Client: My target is small ribosomal subunit protein uS10, with this sequence: MKLRIFFKSFDKQKINFISQNLRKFLITKNYSVSGIIALPIKIKKFCVLRSPHVNKDSREHLEIRSYKQFMDVTTESLAIFNALLNFQIPAEVASSIKIL

My starting binder is this nanobody: QVQLQESGGGLVQAGGSLRLSCAASGRTSSISLTGWYRQAPGKEREFVATINRKGIAIYADSVKGRFTISRDNAKNTVYLQMNSLKPEDTAVYYCAALVGRDVNWFSFSRGEYDYWGQGTQVTVSS

Structure prediction before any mutation:
């Protein structure tokens, strides 16, 4: 069967670090793992006031960037889920798996 | 618009058993995955078990063989049967639901679940 592992984070460096290290970990465990695919960045923008006195020059334009990546794993076993659990993905990186 | 209510927690002797319930209400047909997490004092919330609408269950290694997750579709309720309880199982247990995905989606990250219950305390004394 084929699984797609997704990663999502607001921190570009952490998502790259975690996805690359997980891929290496799975290869060491003899899983068949694809390359990492980066999906288009999601940007959410909003405008906030920096102070209680409203004027054009005191406004800030903020954005939140959401990074998403995936890789595919081919395996015959559900043991891959426990390998992912044991990898200790930090809280800043969300992961999910889709059975293809 | 999903609400989750945990129940079944309490105090139990080591080696004993408890059954936790997670009753869902609201737009329950949209739930594709239900999971249990637990949080011991001073620790991060950790994954325990999950079950999808097809009954595929995944367990953390620390509970595999002792805990069984199951579902009752007629009651919109997911159960966690906890056997051979140990003092290290002491925690607040939380139910979580993922909505709007097909049954082939799984997540072990807290941030991927859409709805959470209030938690139920499980205390295992030696």
């Amino acid at each position: 069967m084929k699984l797609r592992i997704f990663f999502k984070s607001f921190d570009k460096q952490k998502i790259n670090f975690i996805s690359q290290n997980l891929r290496k970990f799975l290869i060491t465990k003899n899983y068949s793992v694809s390359g990492i695919i980066a999906l288009p960045i999601k940007i959410k923008k909003f405008c906030v006031l920096r102070s209680p006195h409203v004027n054009k020059d005191s406004r800030e334009h903020l954005e939140i960037r959401s990074y998403k990546q995936f890789m595919d794993v081919t395996t015959e076993s559900l043991a891959i889920f426990n390998a992912l659990l044991n990898f200790q993905i930090p809280a800043e990186v969300a992961s999910s798996i889709k059975i293809l | 618009q999903v609400q989750l209510q945990e129940s079944g927690g309490g105090l139990v002797q080591a080696g004993g058993s408890l059954r936790l319930s997670c009753a869902a209400s609201g737009r329950t047909s949209s739930i594709s995955l239900t999971g249990w997490y637990r949080q011991a004092p001073g620790k991060e919330r950790e994954f325990v078990a999950t079950i999808n609408r097809k009954g595929i269950a995944i367990y953390a290694d620390s509970v595999k063989g002792r805990f069984t997750i199951s579902r009752d579709n007629a009651k919109n309720t997911v159960y966690l049967q906890m056997n051979s309880l140990k003092p290290e199982d002491t925690a607040v247990y939380y139910c979580a639901a993922l909505v709007g995905r097909d049954v082939n989606w799984f997540s072990f990250s807290r941030g991927e679940y859409d709805y959470w219950g209030q938690g139920t305390q499980v205390t295992v004394s030696s």

Where does it sit?

Consultant: It lies against the target's last strand, around S95 to I99, and the neighboring helix carrying F81, N82, L85 and N86. The binder's CDR3 loop pairs with the strand, while CDR2 and the framework meet the helix. All structures and binding outcomes here are computed, not measured. Numbering is sequential along each chain, with no antibody scheme.

Client: In the binder's CDR3, W105 rests against target F6, S96 and K98. What's the binding verdict on W105I?

Consultant: Unfavorable: much weaker predicted binding. No reliable pose emerges. Isoleucine branches close to the backbone, which may fit poorly here.

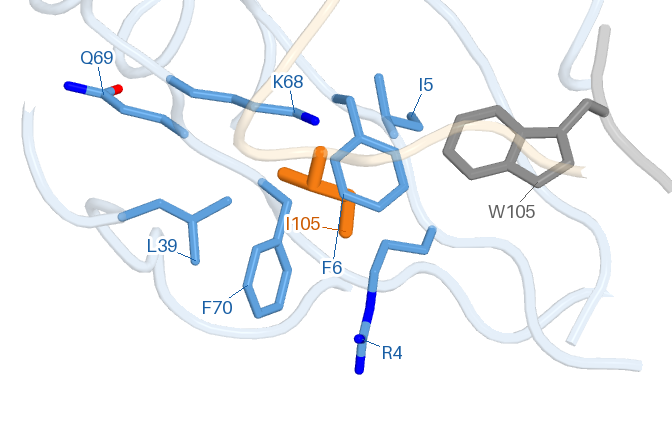
W105I overlaid on the earlier pose, with the old side chain gray, the new one orange and target residues, including R4, F6 and F70, blue. In every panel, a dashed line is a polar contact in that particular model; the text counts only contacts that most of the models share.

Client: Binder S109 touches target A94 and hydrogen-bonds to S95. Does S109Q give better affinity than the start?

Consultant: No, far poorer predicted affinity, with no dependable placement. The longer side chain may be hard to accommodate in this version of the loop.

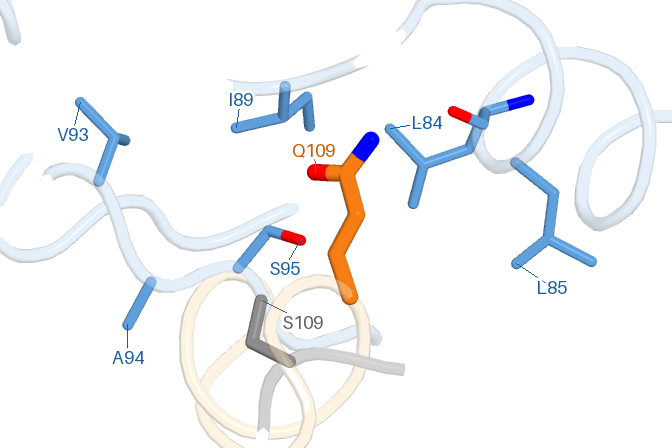
S109Q overlaid on the earlier pose, near target I89, V93, A94 and S95.

Client: Binder N104 lies against target I99, and their backbones hydrogen-bond. Is N104S something I'd regret ordering?

Consultant: Probably; modelled binding gets much worse, and the pose becomes uncertain. Serine could make the same backbone bond, so asparagine's side chain may contribute packing or loop shape.

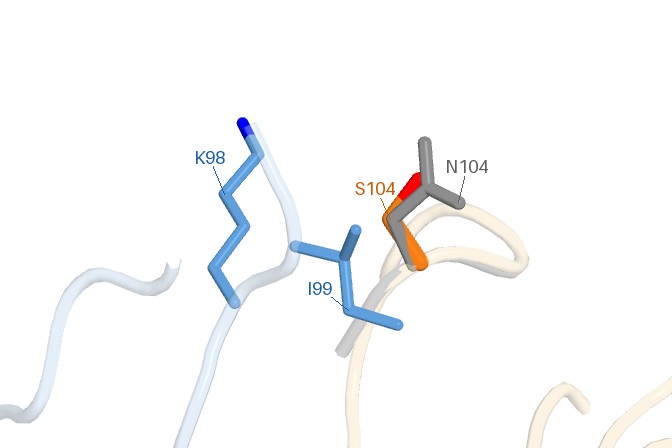
N104S beside target K98 and I99.

Client: I56, in the binder's CDR2, has no consistent target contact. Is binding enhanced by I56T?

Consultant: No, it is predicted to diminish, so the start remains the running best. The variant has no clear pose, and direct contacts don't explain the loss.

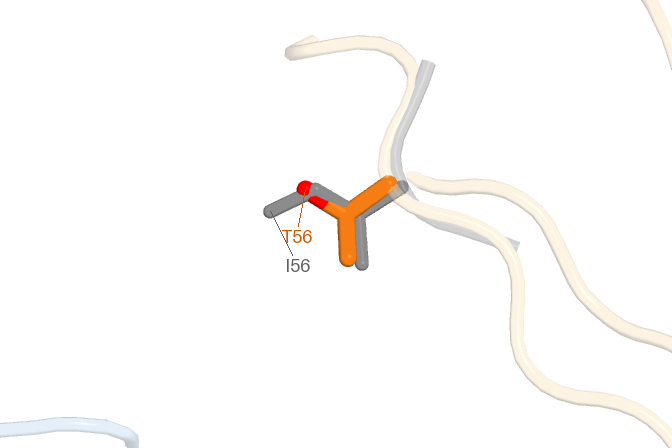
I56T, with no target residue near enough to draw.

Client: Is W105E+S109Q expected to keep, gain or lose binding? It replaces both the tryptophan on target F6, S96 and K98 and the serine on A94 and S95.

Consultant: It is expected to gain, and becomes the running best. Binder E105 touches and hydrogen-bonds to target S96. Q109 retains serine's contacts and adds a bond to the target's V93 backbone. Binder D102 now leans on target K98, while binder E112 loses its K8 salt bridge and A94 packing. Since S109Q alone does badly, glutamine's fit seems to depend on the residue at 105. No variant tests W105E alone.

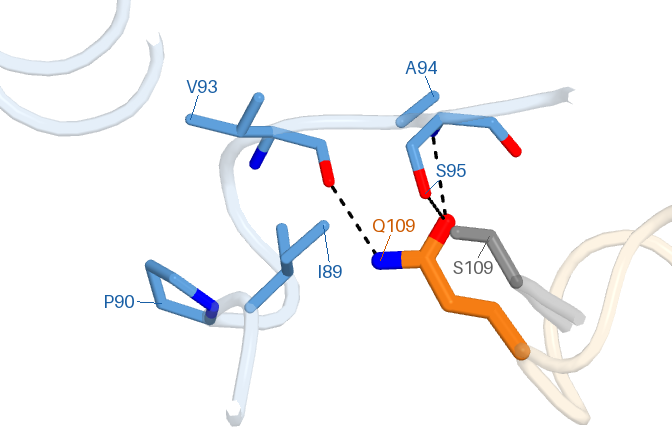
S109Q within the double mutant, beside target I89, P90, V93, A94 and S95.

Client: Binder F106 contacts target F81 and I99 and pairs with the I97 backbone. What's the verdict on F106I?

Consultant: Unfavorable: computed binding is much weaker. The backbone bond and F81 contact survive, but the I99 contact goes. Isoleucine probably cannot span the helix and strand as the ring does.

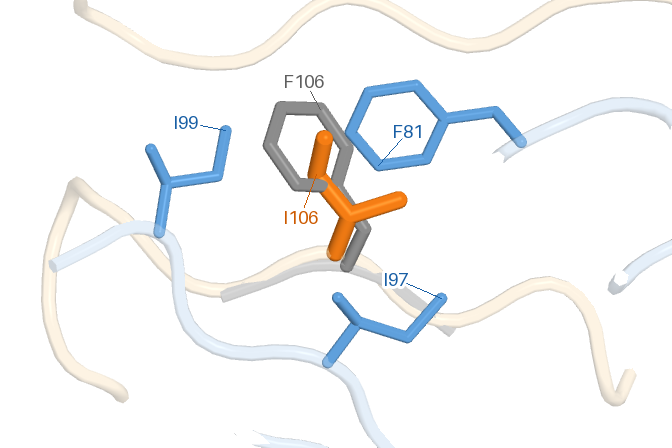
F106I among target F81, I97 and I99.

Client: Binder E105 touches and hydrogen-bonds to target S96. Does E105I give better affinity than the running best?

Consultant: No, predicted affinity is far poorer, with no convincing pose. Isoleucine's side chain cannot hydrogen-bond, though its shape may matter too, since it also falls short of tryptophan.

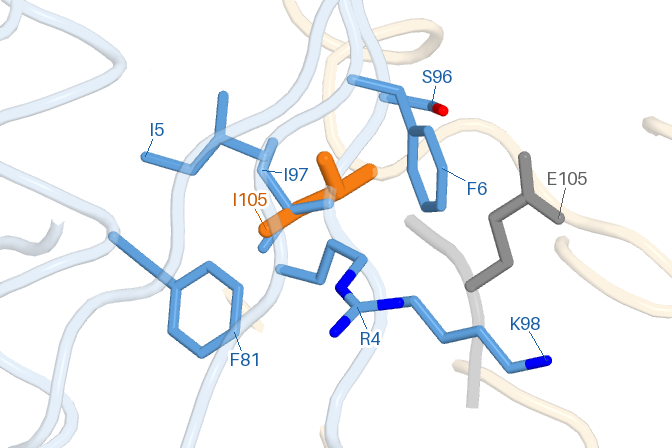
E105I overlaid on the earlier pose, near target F6, S96, I97 and K98.

Client: Binder N104 and F106 pair with the target backbone at I99 and I97, and together cover I99 and F81. Would I regret N104D+F106E?

Consultant: Probably; predicted binding gets much worse. The binder sits differently, and neither new residue holds a contact. Placing charges against a hydrophobic patch is likely costly, but the two effects can't be separated.

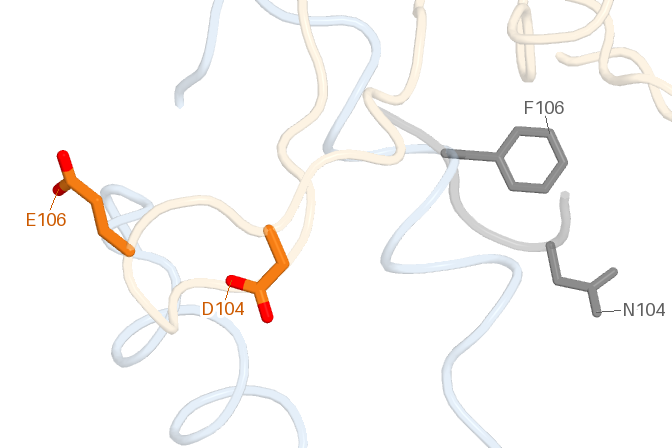
N104D+F106E, with the old binder overlaid on the new pose and no target residue near enough to draw.

Client: I58, in the binder's CDR2, sits against target F81. Is binding enhanced by I58V?

Consultant: Yes, enhanced in the prediction, so V58 joins E105 and Q109 in the running best. Valine still touches F81. Being one carbon smaller may ease the fit, though the contacts show no clear cause.

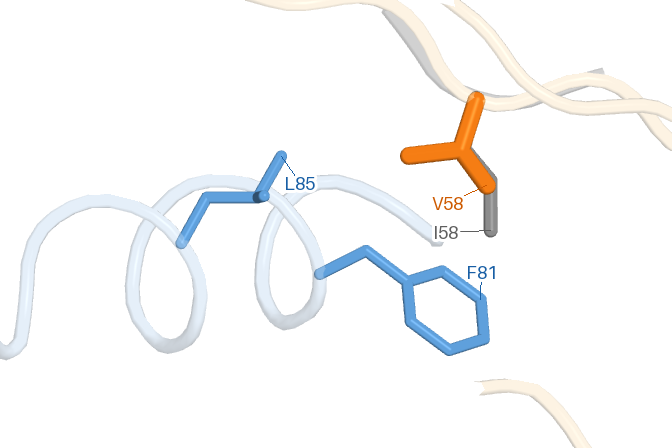
I58V beside target F81 and L85.

Client: With V58 present, binder F106 still meets target F81, I99 and the I97 backbone. Should F106I now keep, gain or lose binding?

Consultant: It is expected to lose a great deal. I106 keeps F81 and the backbone bond but again misses I99. Binder I56 picks up target I99, and binder F108 reaches target L84, apparently without making up for the ring.

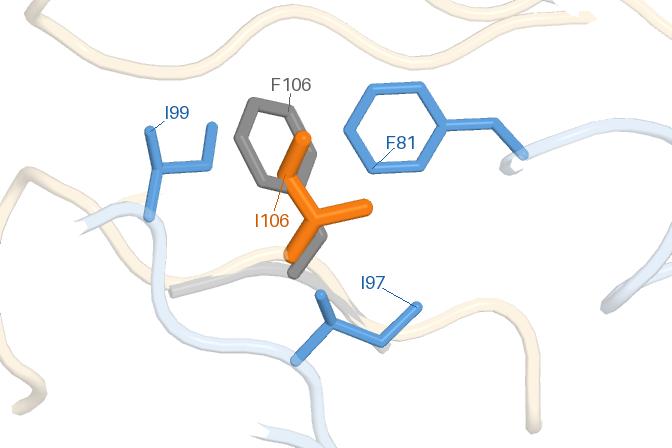
F106I in the V58 background, with target F81, I97 and I99.

Client: V103, in the binder's CDR3, makes no lasting target contact. What's the verdict on V103D?

Consultant: Unfavorable: weaker modelled binding. D103 makes none either. Binder N104 gains contact with target K98 and a bond to the I99 backbone, while binder D102 loses its packing against K98. An acid beside D102 may shift the loop.

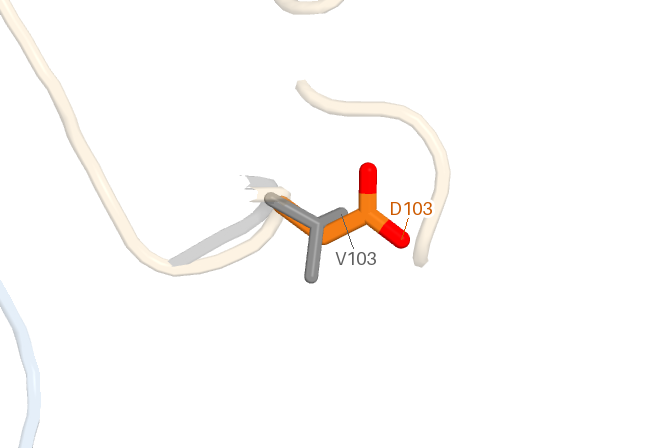
V103D, with no target residue within drawing range.

Client: Binder I56 only grazes target L78 and I99, while E105 bonds to target S96. Does I56L+E105Y improve affinity?

Consultant: No, computed affinity is far poorer. L56 settles against L78, and Y105 touches S96 without the hydrogen bond. Binder Q109 also loses a bond to target S95. The lost polar contacts may outweigh the added packing, but neither mutation is tested alone.

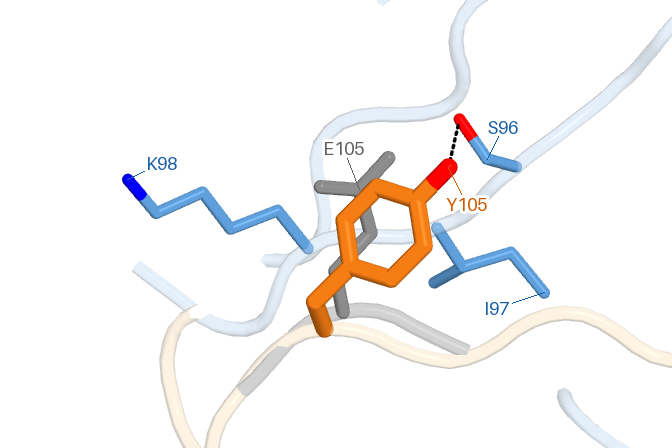
E105Y within the double mutant, beside target S96, I97 and K98.

Client: Binder N104 pairs with target I99, and binder E112 just brushes A94 and S95. Would I regret ordering N104W+E112L?

Consultant: Probably; binding is predicted to fall sharply, and no trustworthy pose appears. A bulky ring might disrupt the strand pairing, although losing the charge at 112 could also contribute.

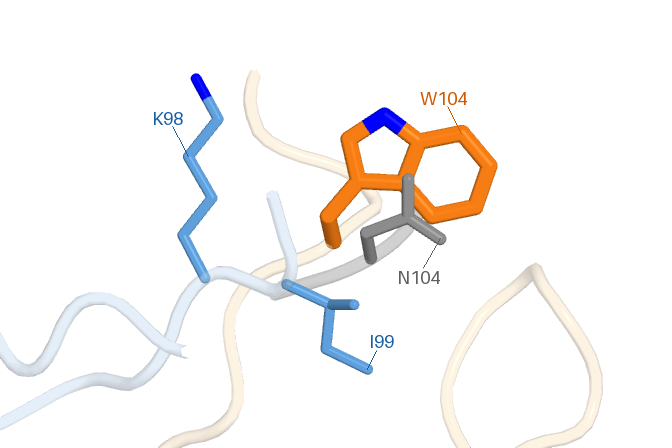
N104W within the double mutant, beside target K98 and I99.

Client: Binder E105 still bonds to target S96 with V58 in place. Is binding enhanced by E105I in this setting?

Consultant: No, predicted binding is greatly diminished, again without a settled pose. Isoleucine seems unsuited to this position in every background tried.

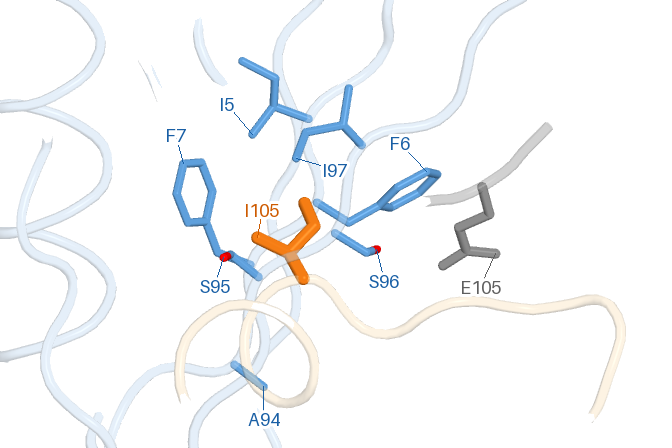
E105I overlaid on the earlier pose, near target F6, S95, S96 and I97.

Client: Binder Q109 hydrogen-bonds to target S95 and to the backbone at V93 and S95. Is Q109I expected to keep, gain or lose binding?

Consultant: It is expected to lose heavily, and its placement is unresolved. Serine and glutamine can both bond to this stretch, whereas isoleucine probably leaves the target's polar groups without a partner.

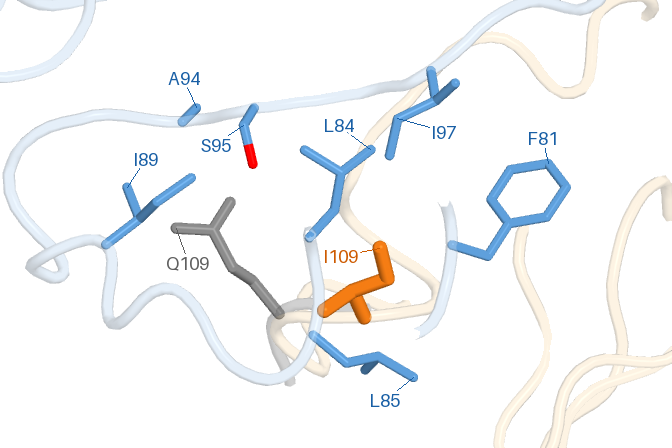
Q109I overlaid on the earlier pose, near target L85, I89, A94 and S95.

Client: Binder S107 hydrogen-bonds to the target's S95 backbone. What's the verdict on S107A?

Consultant: Favorable: stronger predicted binding, making this the running best. A107 only skims target S95 and S96, while binder E105 gains contact with target K98. The hydroxyl's bond may not repay the cost of shedding water, or alanine may let the loop settle better.

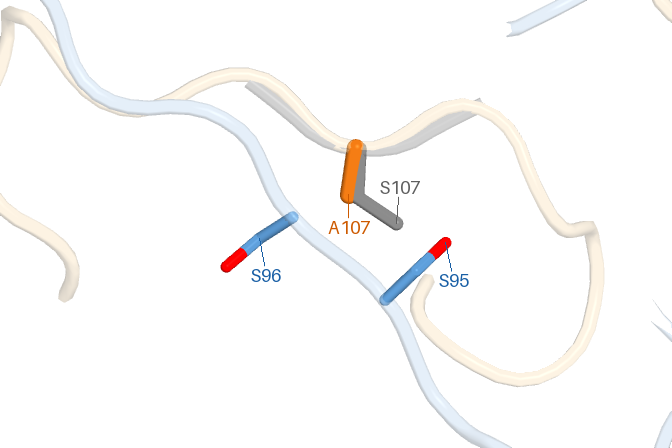
S107A beside target S95 and S96.

Client: Which design is best overall?

Consultant: The one carrying I58V+W105E+S107A+S109Q, with a confidently modelled interface and far better predicted binding than the start: QVQLQESGGGLVQAGGSLRLSCAASGRTSSISLTGWYRQAPGKEREFVATINRKGIAVYADSVKGRFTISRDNAKNTVYLQMNSLKPEDTAVYYCAALVGRDVNEFAFQRGEYDYWGQGTQVTVSS

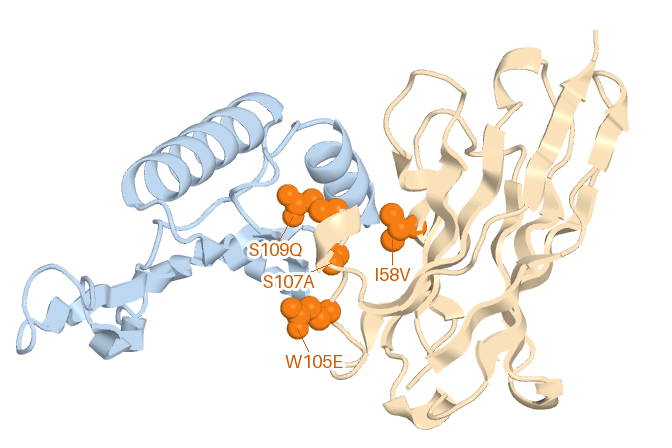
The final complex, with the target pale blue, the binder pale orange and the side chains of I58V+W105E+S107A+S109Q as orange spheres.

Client: So what does this target want from a binder?

Consultant: The predictions favor a CDR3 that pairs backbones with the target strand, through binder N104 and F106, and lays aromatic rings over the adjoining hydrophobic patch. Binder F106 bridges target F81 and I99, while binder F108 covers F81, L85 and I97.

Around that core, they favor polar side chains at binder 105 and 109 together: glutamate for target S96 and K98, and glutamine for the target backbone at P90, V93 and S95. Modest nonpolar residues suit binder 58 and 107, with valine against target F81 and alanine beside the strand.

On the helix, binder F47 meets target L85, and binder Y59, D61 and K64 bond to N82, with D61 also reaching N86. Binder D102 forms a salt bridge with target K98. These positions, like F108, are never varied, so their importance rests on contacts alone.

The predictions argue against isoleucine at binder 105, 106 or 109, replacing N104, and introducing Q109 while W105 remains. They also disfavor I56T and V103D, so even a residue with little target contact may not be free to turn polar.